Interviewer: A phenylalanine on a target helix sits at the heart of this site, ringed by binder side chains. The target is a ribbon-helix-helix domain-containing protein from Alphaproteobacteria, and its partner is a 64-residue minibinder.

Target: MAANGDRGGGPPSPAPPFAAPVKRSITIAGHQTAISLEPIFWDALRARAALEGLPINALIARIDVERLAAPDPPNLASAVRCWLFSLGEDKNSSQ

Starting binder: SEEERQYLSALMYNTVFGTFRDNGGSKKAAEEAIEMVSKSKRHRKAFPDLDEQIEDMREEIKAA

Predicted structure:
Amino acid sequence: MAANGDRGGGPPSPAPPFAAPVKRSITIAGHQTAISLEPIFWDALRARAALEGLPINALIARIDVERLAAPDPPNLASAVRCWLFSLGEDKNSSQ
Amino acid sequence: SEEERQYLSALMYNTVFGTFRDNGGSKKAAEEAIEMVSKSKRHRKAFPDLDEQIEDMREEIKAA
Repeated sequence: MAANGDRGGGPPSPAPPFAAPVKRSITIAGHQTAISLEPIFWDALRARAALEGLPINALIARIDVERLAAPDPPNLASAVRCWLFSLGEDKNSSQ
Repeated sequence: SEEERQYLSALMYNTVFGTFRDNGGSKKAAEEAIEMVSKSKRHRKAFPDLDEQIEDMREEIKAA
């Protein structure tokens, strides 16, 4: 069943922006949670956690609390991506 | 800086397509992520051609 022989067009160059997601187990509130995120998001979490003086799992736990407070919560990975995307928009100056 | 532009480009592409894949190829979920990107003042400053990049992403989603 090699049904999808599509090669995606011409000769590919490396596609660093689409690196495969990396799955990690993160402990949140005493429970292990598996999260798959692309390396850019793991790097952004690491950098933001360092700026706030927090471990990465504590930062993700905070995002998870905010996610669950929403009336129709997205999955955790999507919530983390959107949270990281919005950082530059919400805290433009100071803080 | 050029490094910041590269970061912002990777951020928007991975946010849109990561959301698309995580939601089972949901075009609705991807479009919501694109709308968030479209409203980003940071991305509009960095990419005067942002509308073209958004349209490219929409075409890739349609082709998926």

What holds them together?

Designer: The structures and outcomes here all come from a structural model, so they are plausible predictions rather than measurements. That phenylalanine, F85, meets binder L11, T15, M36, V37, S40 and H43. The binder's first helix also reaches target F18, I40, F41 and R81.

Interviewer: Binder D22 forms a salt bridge with target R81. Is D22→L an upgrade or a downgrade?

Designer: A large predicted downgrade, with no reliable placement on the target. Leucine cannot pair with arginine's charge, which probably removes an anchor.

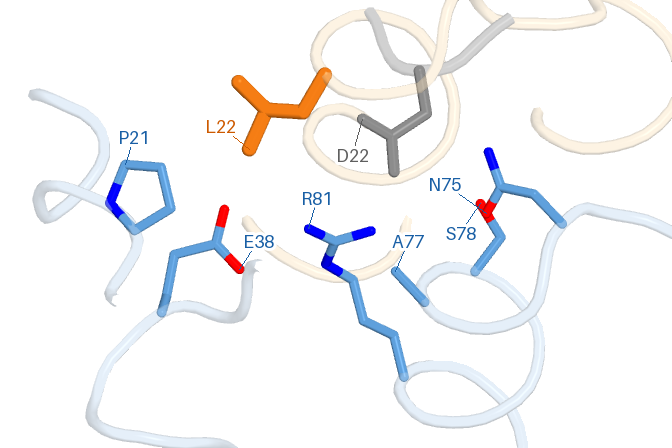
D22→L near target E38, S78 and R81, with the old side chain gray, the new one orange and target residues blue. The close-ups each come from a single predicted structure, whose polar contacts are dashed; only those that persist from model to model count as bonds in the text.

Interviewer: Does D22→E, at that same salt bridge, push affinity up or down?

Designer: Neither direction, the prediction suggests, so D22 stays. Glutamate keeps the bridge and touches target A77. Charge seems to matter more than length here.

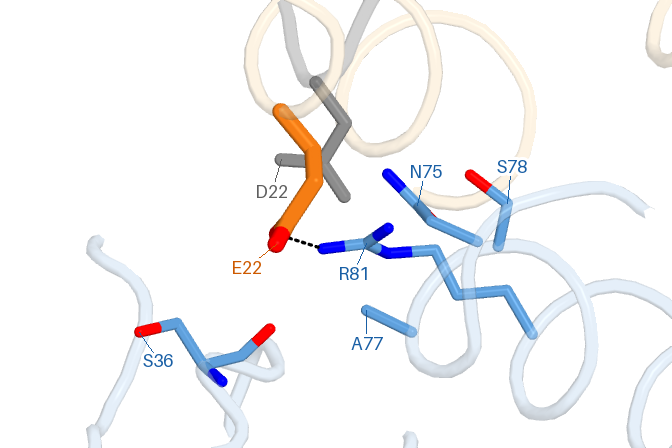
D22→E beside target A77 and R81.

Interviewer: Binder N14 hydrogen-bonds to target P17's backbone and contacts E38, I40 and F41. Does N14→Q retain less affinity?

Designer: No, it is predicted to hold more, and becomes the working design. Glutamine keeps only E38 and F41, and binder R42 loses a backbone hydrogen bond, but binder T15 gains target R81 and C82. The helix may settle better overall.

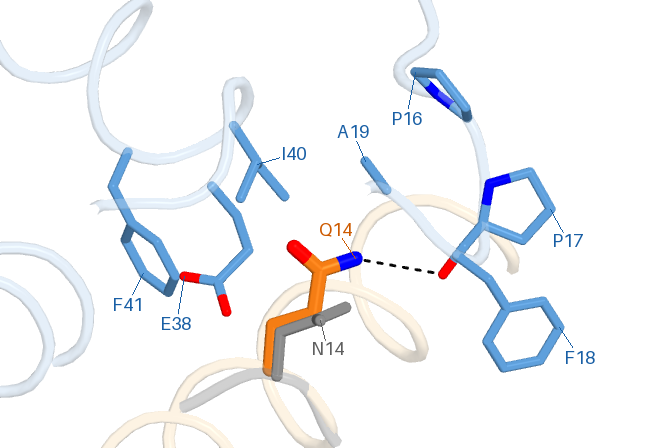
N14→Q among target P17, E38, I40 and F41.

Interviewer: Binder E60, on the fourth helix, has no lasting target contact. Which way does affinity move with E60→Y?

Designer: Sharply downward in the model. Tyrosine makes no lasting contact either, and binder T15 loses target C82. The contacts don't explain so large a drop.

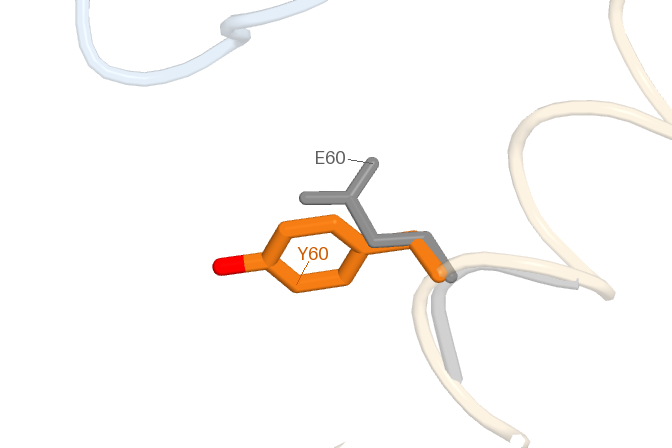
E60→Y, with no target residue close enough to draw.

Interviewer: Binder A10 grazes target P16 and I40, while binder T19 rests on S78. Would A10→V + T19→Y mature affinity?

Designer: No, it badly erodes predicted affinity. Valine meets I40 and tyrosine adds target C82, but binder T15 loses R81 and C82, and binder G18 loses its backbone bond to R81. Either bulkier residue might displace the helix.

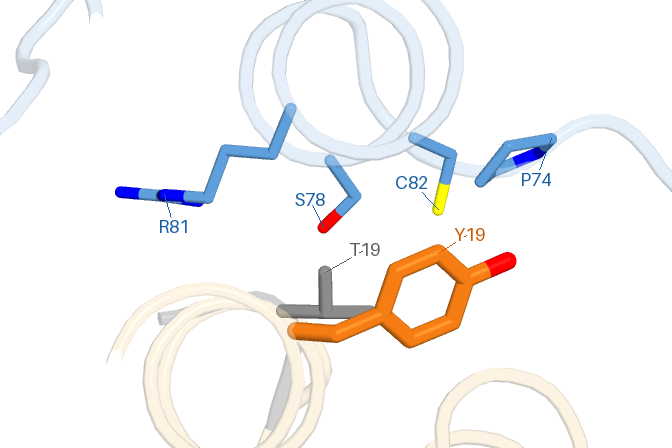
T19→Y beside target S78, R81 and C82.

Interviewer: Binder Y7 leans on target I40, which A10 just brushes. Does Y7→W + A10→E improve binding?

Designer: No, modelled binding stays about the same, and neither is kept. Both touch I40, and glutamate reaches target F18. Binder Q14 gains those two partners while T15 loses target C82, so the changes may offset each other.

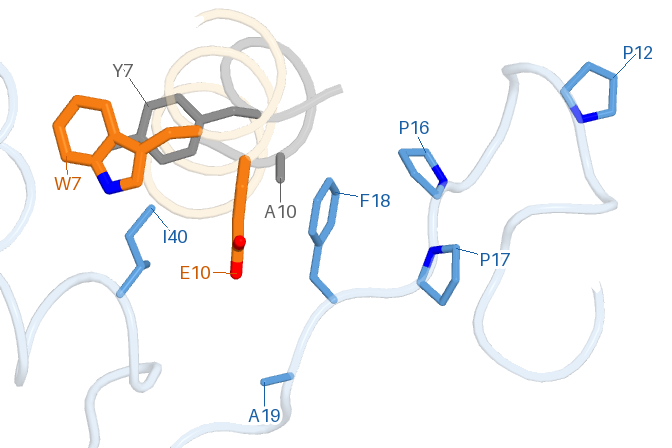
Y7→W + A10→E near target P16, F18 and I40.

Interviewer: Binder L11 nestles against target I40, F41 and F85. Upgrade or downgrade for L11→I?

Designer: A steep computed downgrade, although all those partners remain. Isoleucine branches closer to the backbone, which may suit both the helix and this hydrophobic patch less well.

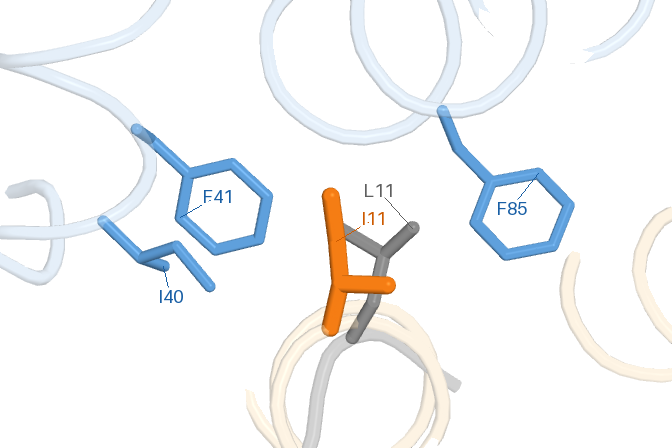
L11→I against target I40, F41 and F85.

Interviewer: Binder R42, on the third helix, lies against target G88. Does R42→Y push affinity up or down?

Designer: Far down, by prediction. A backbone hydrogen bond to target E89 appears, but the G88 packing goes. A rigid ring may follow this helix end less well than flexible arginine.

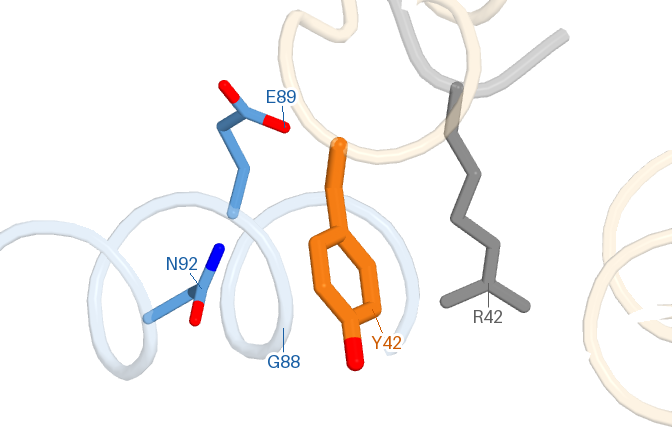
R42→Y near target G88, E89 and N92.

Interviewer: Binder T19 touches target S78, and binder H43 touches F85. Does T19→I + H43→F retain less affinity than the working design?

Designer: No, it is expected to retain about the same, and the pair is set aside. Both keep their partners, while binder Q14 gains target I40 and T15 loses R81 and C82. The extra hydrophobicity brings no apparent net benefit.

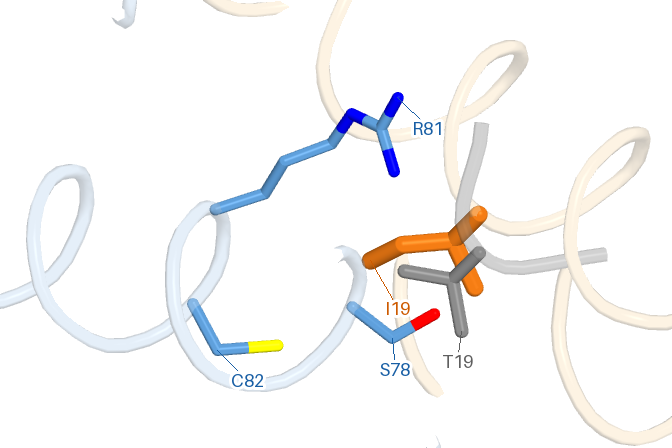
T19→I beside target S78, R81 and C82.

Interviewer: Neither binder S9 nor L50 consistently touches the target. Where does affinity go with S9→L + L50→F?

Designer: Steeply downward in the prediction, which finds no convincing bound arrangement. A disturbed binder fold is possible, but the contacts offer no explanation.

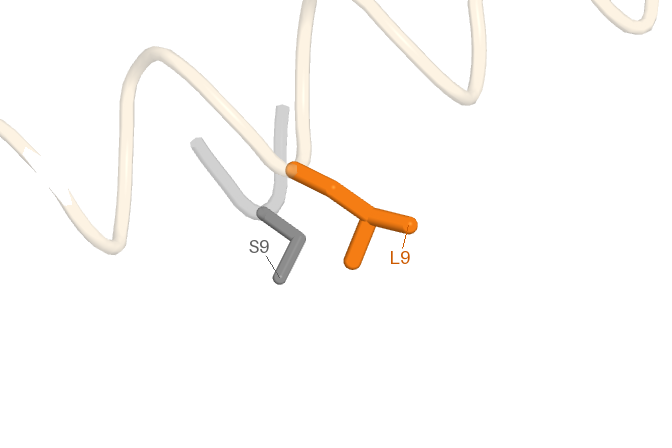
S9→L, with no target residue near enough to show.

Interviewer: Binder G18's backbone hydrogen-bonds to target R81, and binder R21 forms a salt bridge with target E38. Is G18→E + R21→W an affinity-maturing step?

Designer: No, computed affinity erodes severely, and the binder's position becomes uncertain. Tryptophan cannot make that bridge, and glutamate may crowd the space glycine leaves open. Either could be responsible.

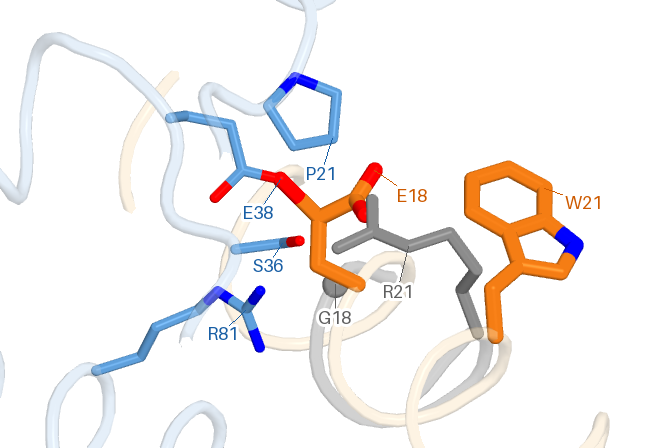
G18→E + R21→W near target P21, E38 and R81.

Interviewer: Binder K41 bonds through its backbone to target E89, next to R42 on target G88. Does K41→A + R42→K bind better?

Designer: No, it is predicted to bind far worse. Alanine keeps the backbone bond, and the new lysine touches and hydrogen-bonds to G88. It also sits near target K91, where like charges may repel.

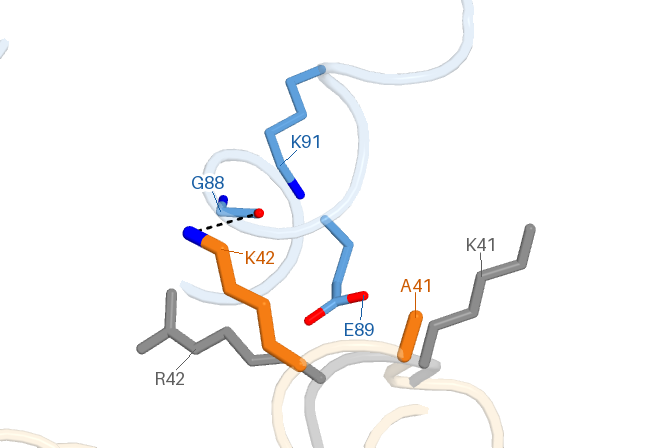
K41→A + R42→K beside target G88, E89 and K91.

Interviewer: And R42→K alone, at that G88 contact: upgrade or downgrade?

Designer: A predicted downgrade, though milder than the pair, suggesting K41→A adds to the harm there. Lysine hydrogen-bonds to G88's backbone but loses the packing, and binder T15 loses target C82. Positive charge alone apparently cannot replace arginine.

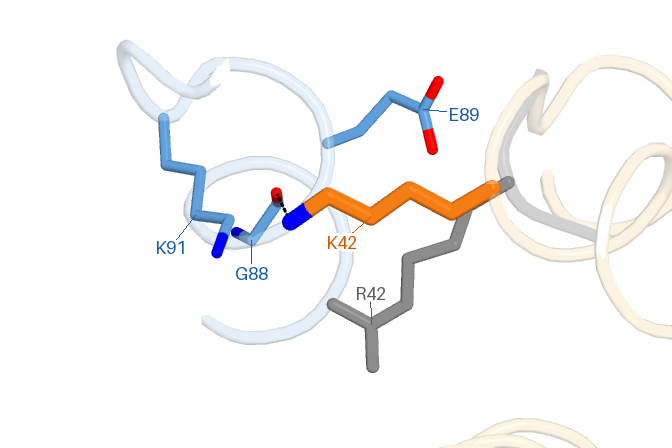
R42→K beside target G88, E89 and K91.

Interviewer: Binder Q14 contacts target E38 and F41, and R21 pairs with that same E38. Does Q14→F + R21→K send affinity up or down?

Designer: Down a long way in the model. Phenylalanine adds target P17, F18 and I40, but lysine drops the salt bridge, binder L11 loses I40 and T15 loses R81. The lost bridge or crowding by the ring may outweigh the new contacts.

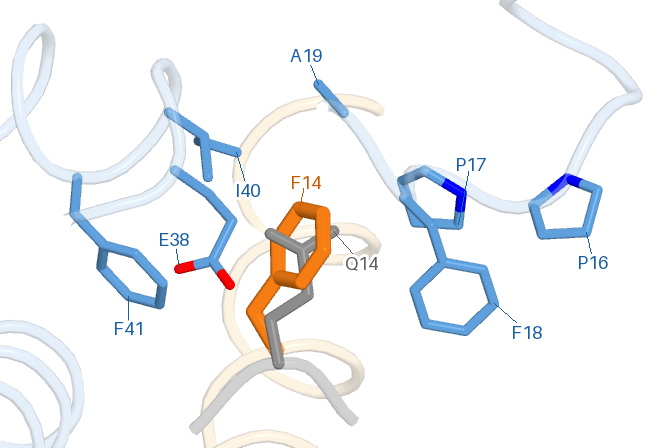
Q14→F among target P17, F18, E38, I40 and F41.

Interviewer: Binder A10 only skims target P16 and I40. Does A10→I retain less affinity?

Designer: Yes, much less is predicted, even though isoleucine reaches target P17 and I40. The valine variant also fares poorly while the glutamate one holds level, so branching near the backbone may be the trouble, though both of those carry a second mutation.

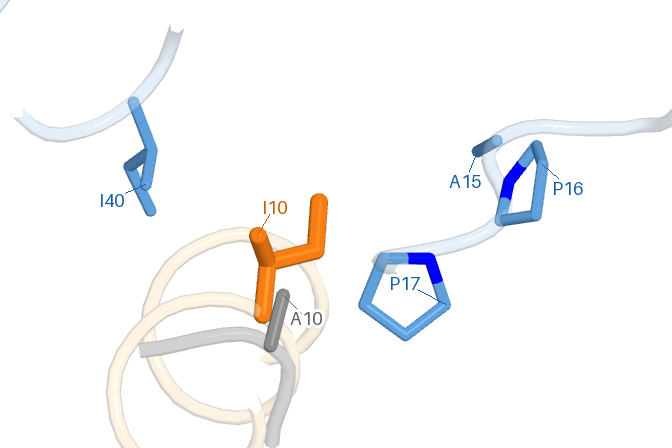
A10→I near target P16, P17 and I40.

Interviewer: Binder T19 sits on target S78, and M36, on the binder's second helix, covers target C82 and F85. Which way does affinity move with T19→I + M36→L?

Designer: Upward, by prediction, and both join the working design. Leucine keeps methionine's partners and isoleucine adds target R81. Binder N23 bonds to target N75 and Q14 gains I40, while T15 loses R81 and C82 and G18 loses its R81 bond. Leucine may fit more snugly, but neither mutation appears alone, so the credit belongs to the pair.

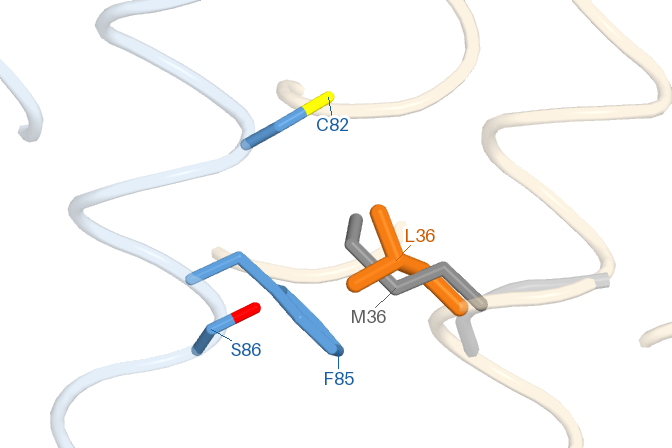
M36→L against target C82, F85 and S86.

Interviewer: Binder E3 has no stable target contact, and binder Y13 rests on target P17. Would E3→A + Y13→L mature affinity?

Designer: Yes, it matures predicted affinity, and both carry forward. Alanine stays off the target, while leucine contacts P17 and F18, as binder Q14 now does. The pair may let this hydrophobic target loop lie closer to the helix.

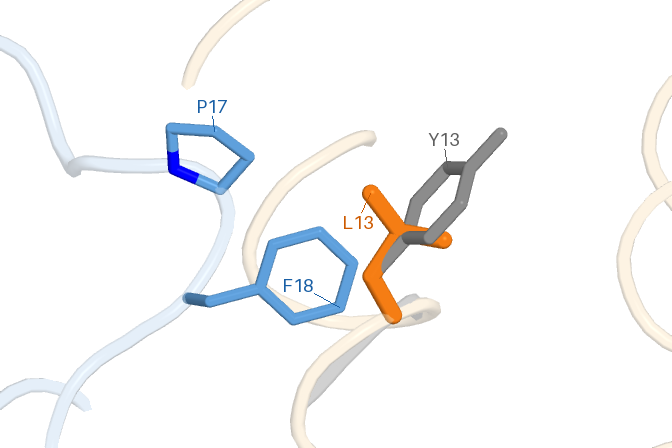
Y13→L against target P17 and F18.

Interviewer: Binder Y7 contacts target I40, while binder S40, in a loop, touches target F85 and hydrogen-bonds to E89. Does Y7→I + S40→K improve binding?

Designer: No, expected binding is far worse, with no dependable docking position. Isoleucine may cover I40 poorly, or lysine may be too long for serine's place beside F85.

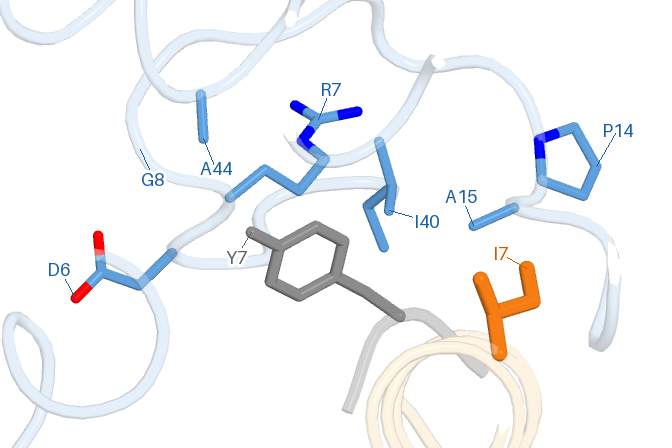
Y7→I near target P14, I40 and A44.

Interviewer: Which design comes out best overall?

Designer: The one carrying E3→A + Y13→L + N14→Q + T19→I + M36→L. It is predicted to bind far better than the start, with a confidently modelled interface.

Final binder: SEAERQYLSALMLQTVFGIFRDNGGSKKAAEEAIELVSKSKRHRKAFPDLDEQIEDMREEIKAA

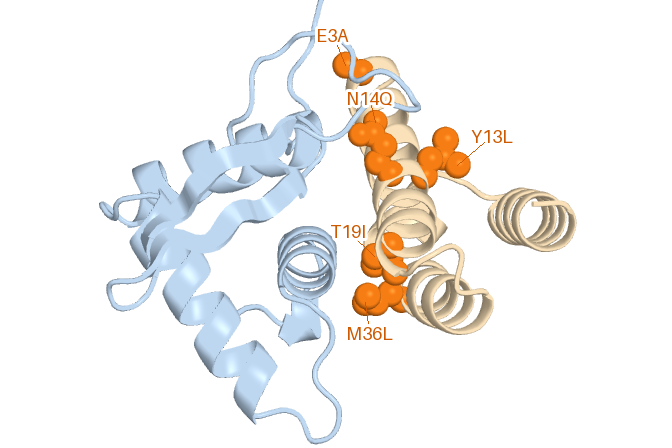
The final complex, with the target pale blue, the binder pale orange and side chains that differ from the start as orange spheres.

Interviewer: So what does this target want from a binder?

Designer: The predictions favor well-fitted hydrophobic packing. Binder L11, T15, L36, V37 and H43 surround target F85, with small, polar S40 also bonding to E89. Binder Y7 and L11 cover target I40, while L13, Q14 and F17 hold the target's P16 to F18 loop, the glutamine bonding to its backbone. Binder I19 rests on target S78 and R81.

They also favor an acid at binder position 22 for target R81, arginine at 21 for target E38, and arginine at 42 against target G88. They disfavor losing those salt bridges, branching near the backbone at binder positions 10 and 11, and assuming that positions away from the interface can freely take aromatic bulk.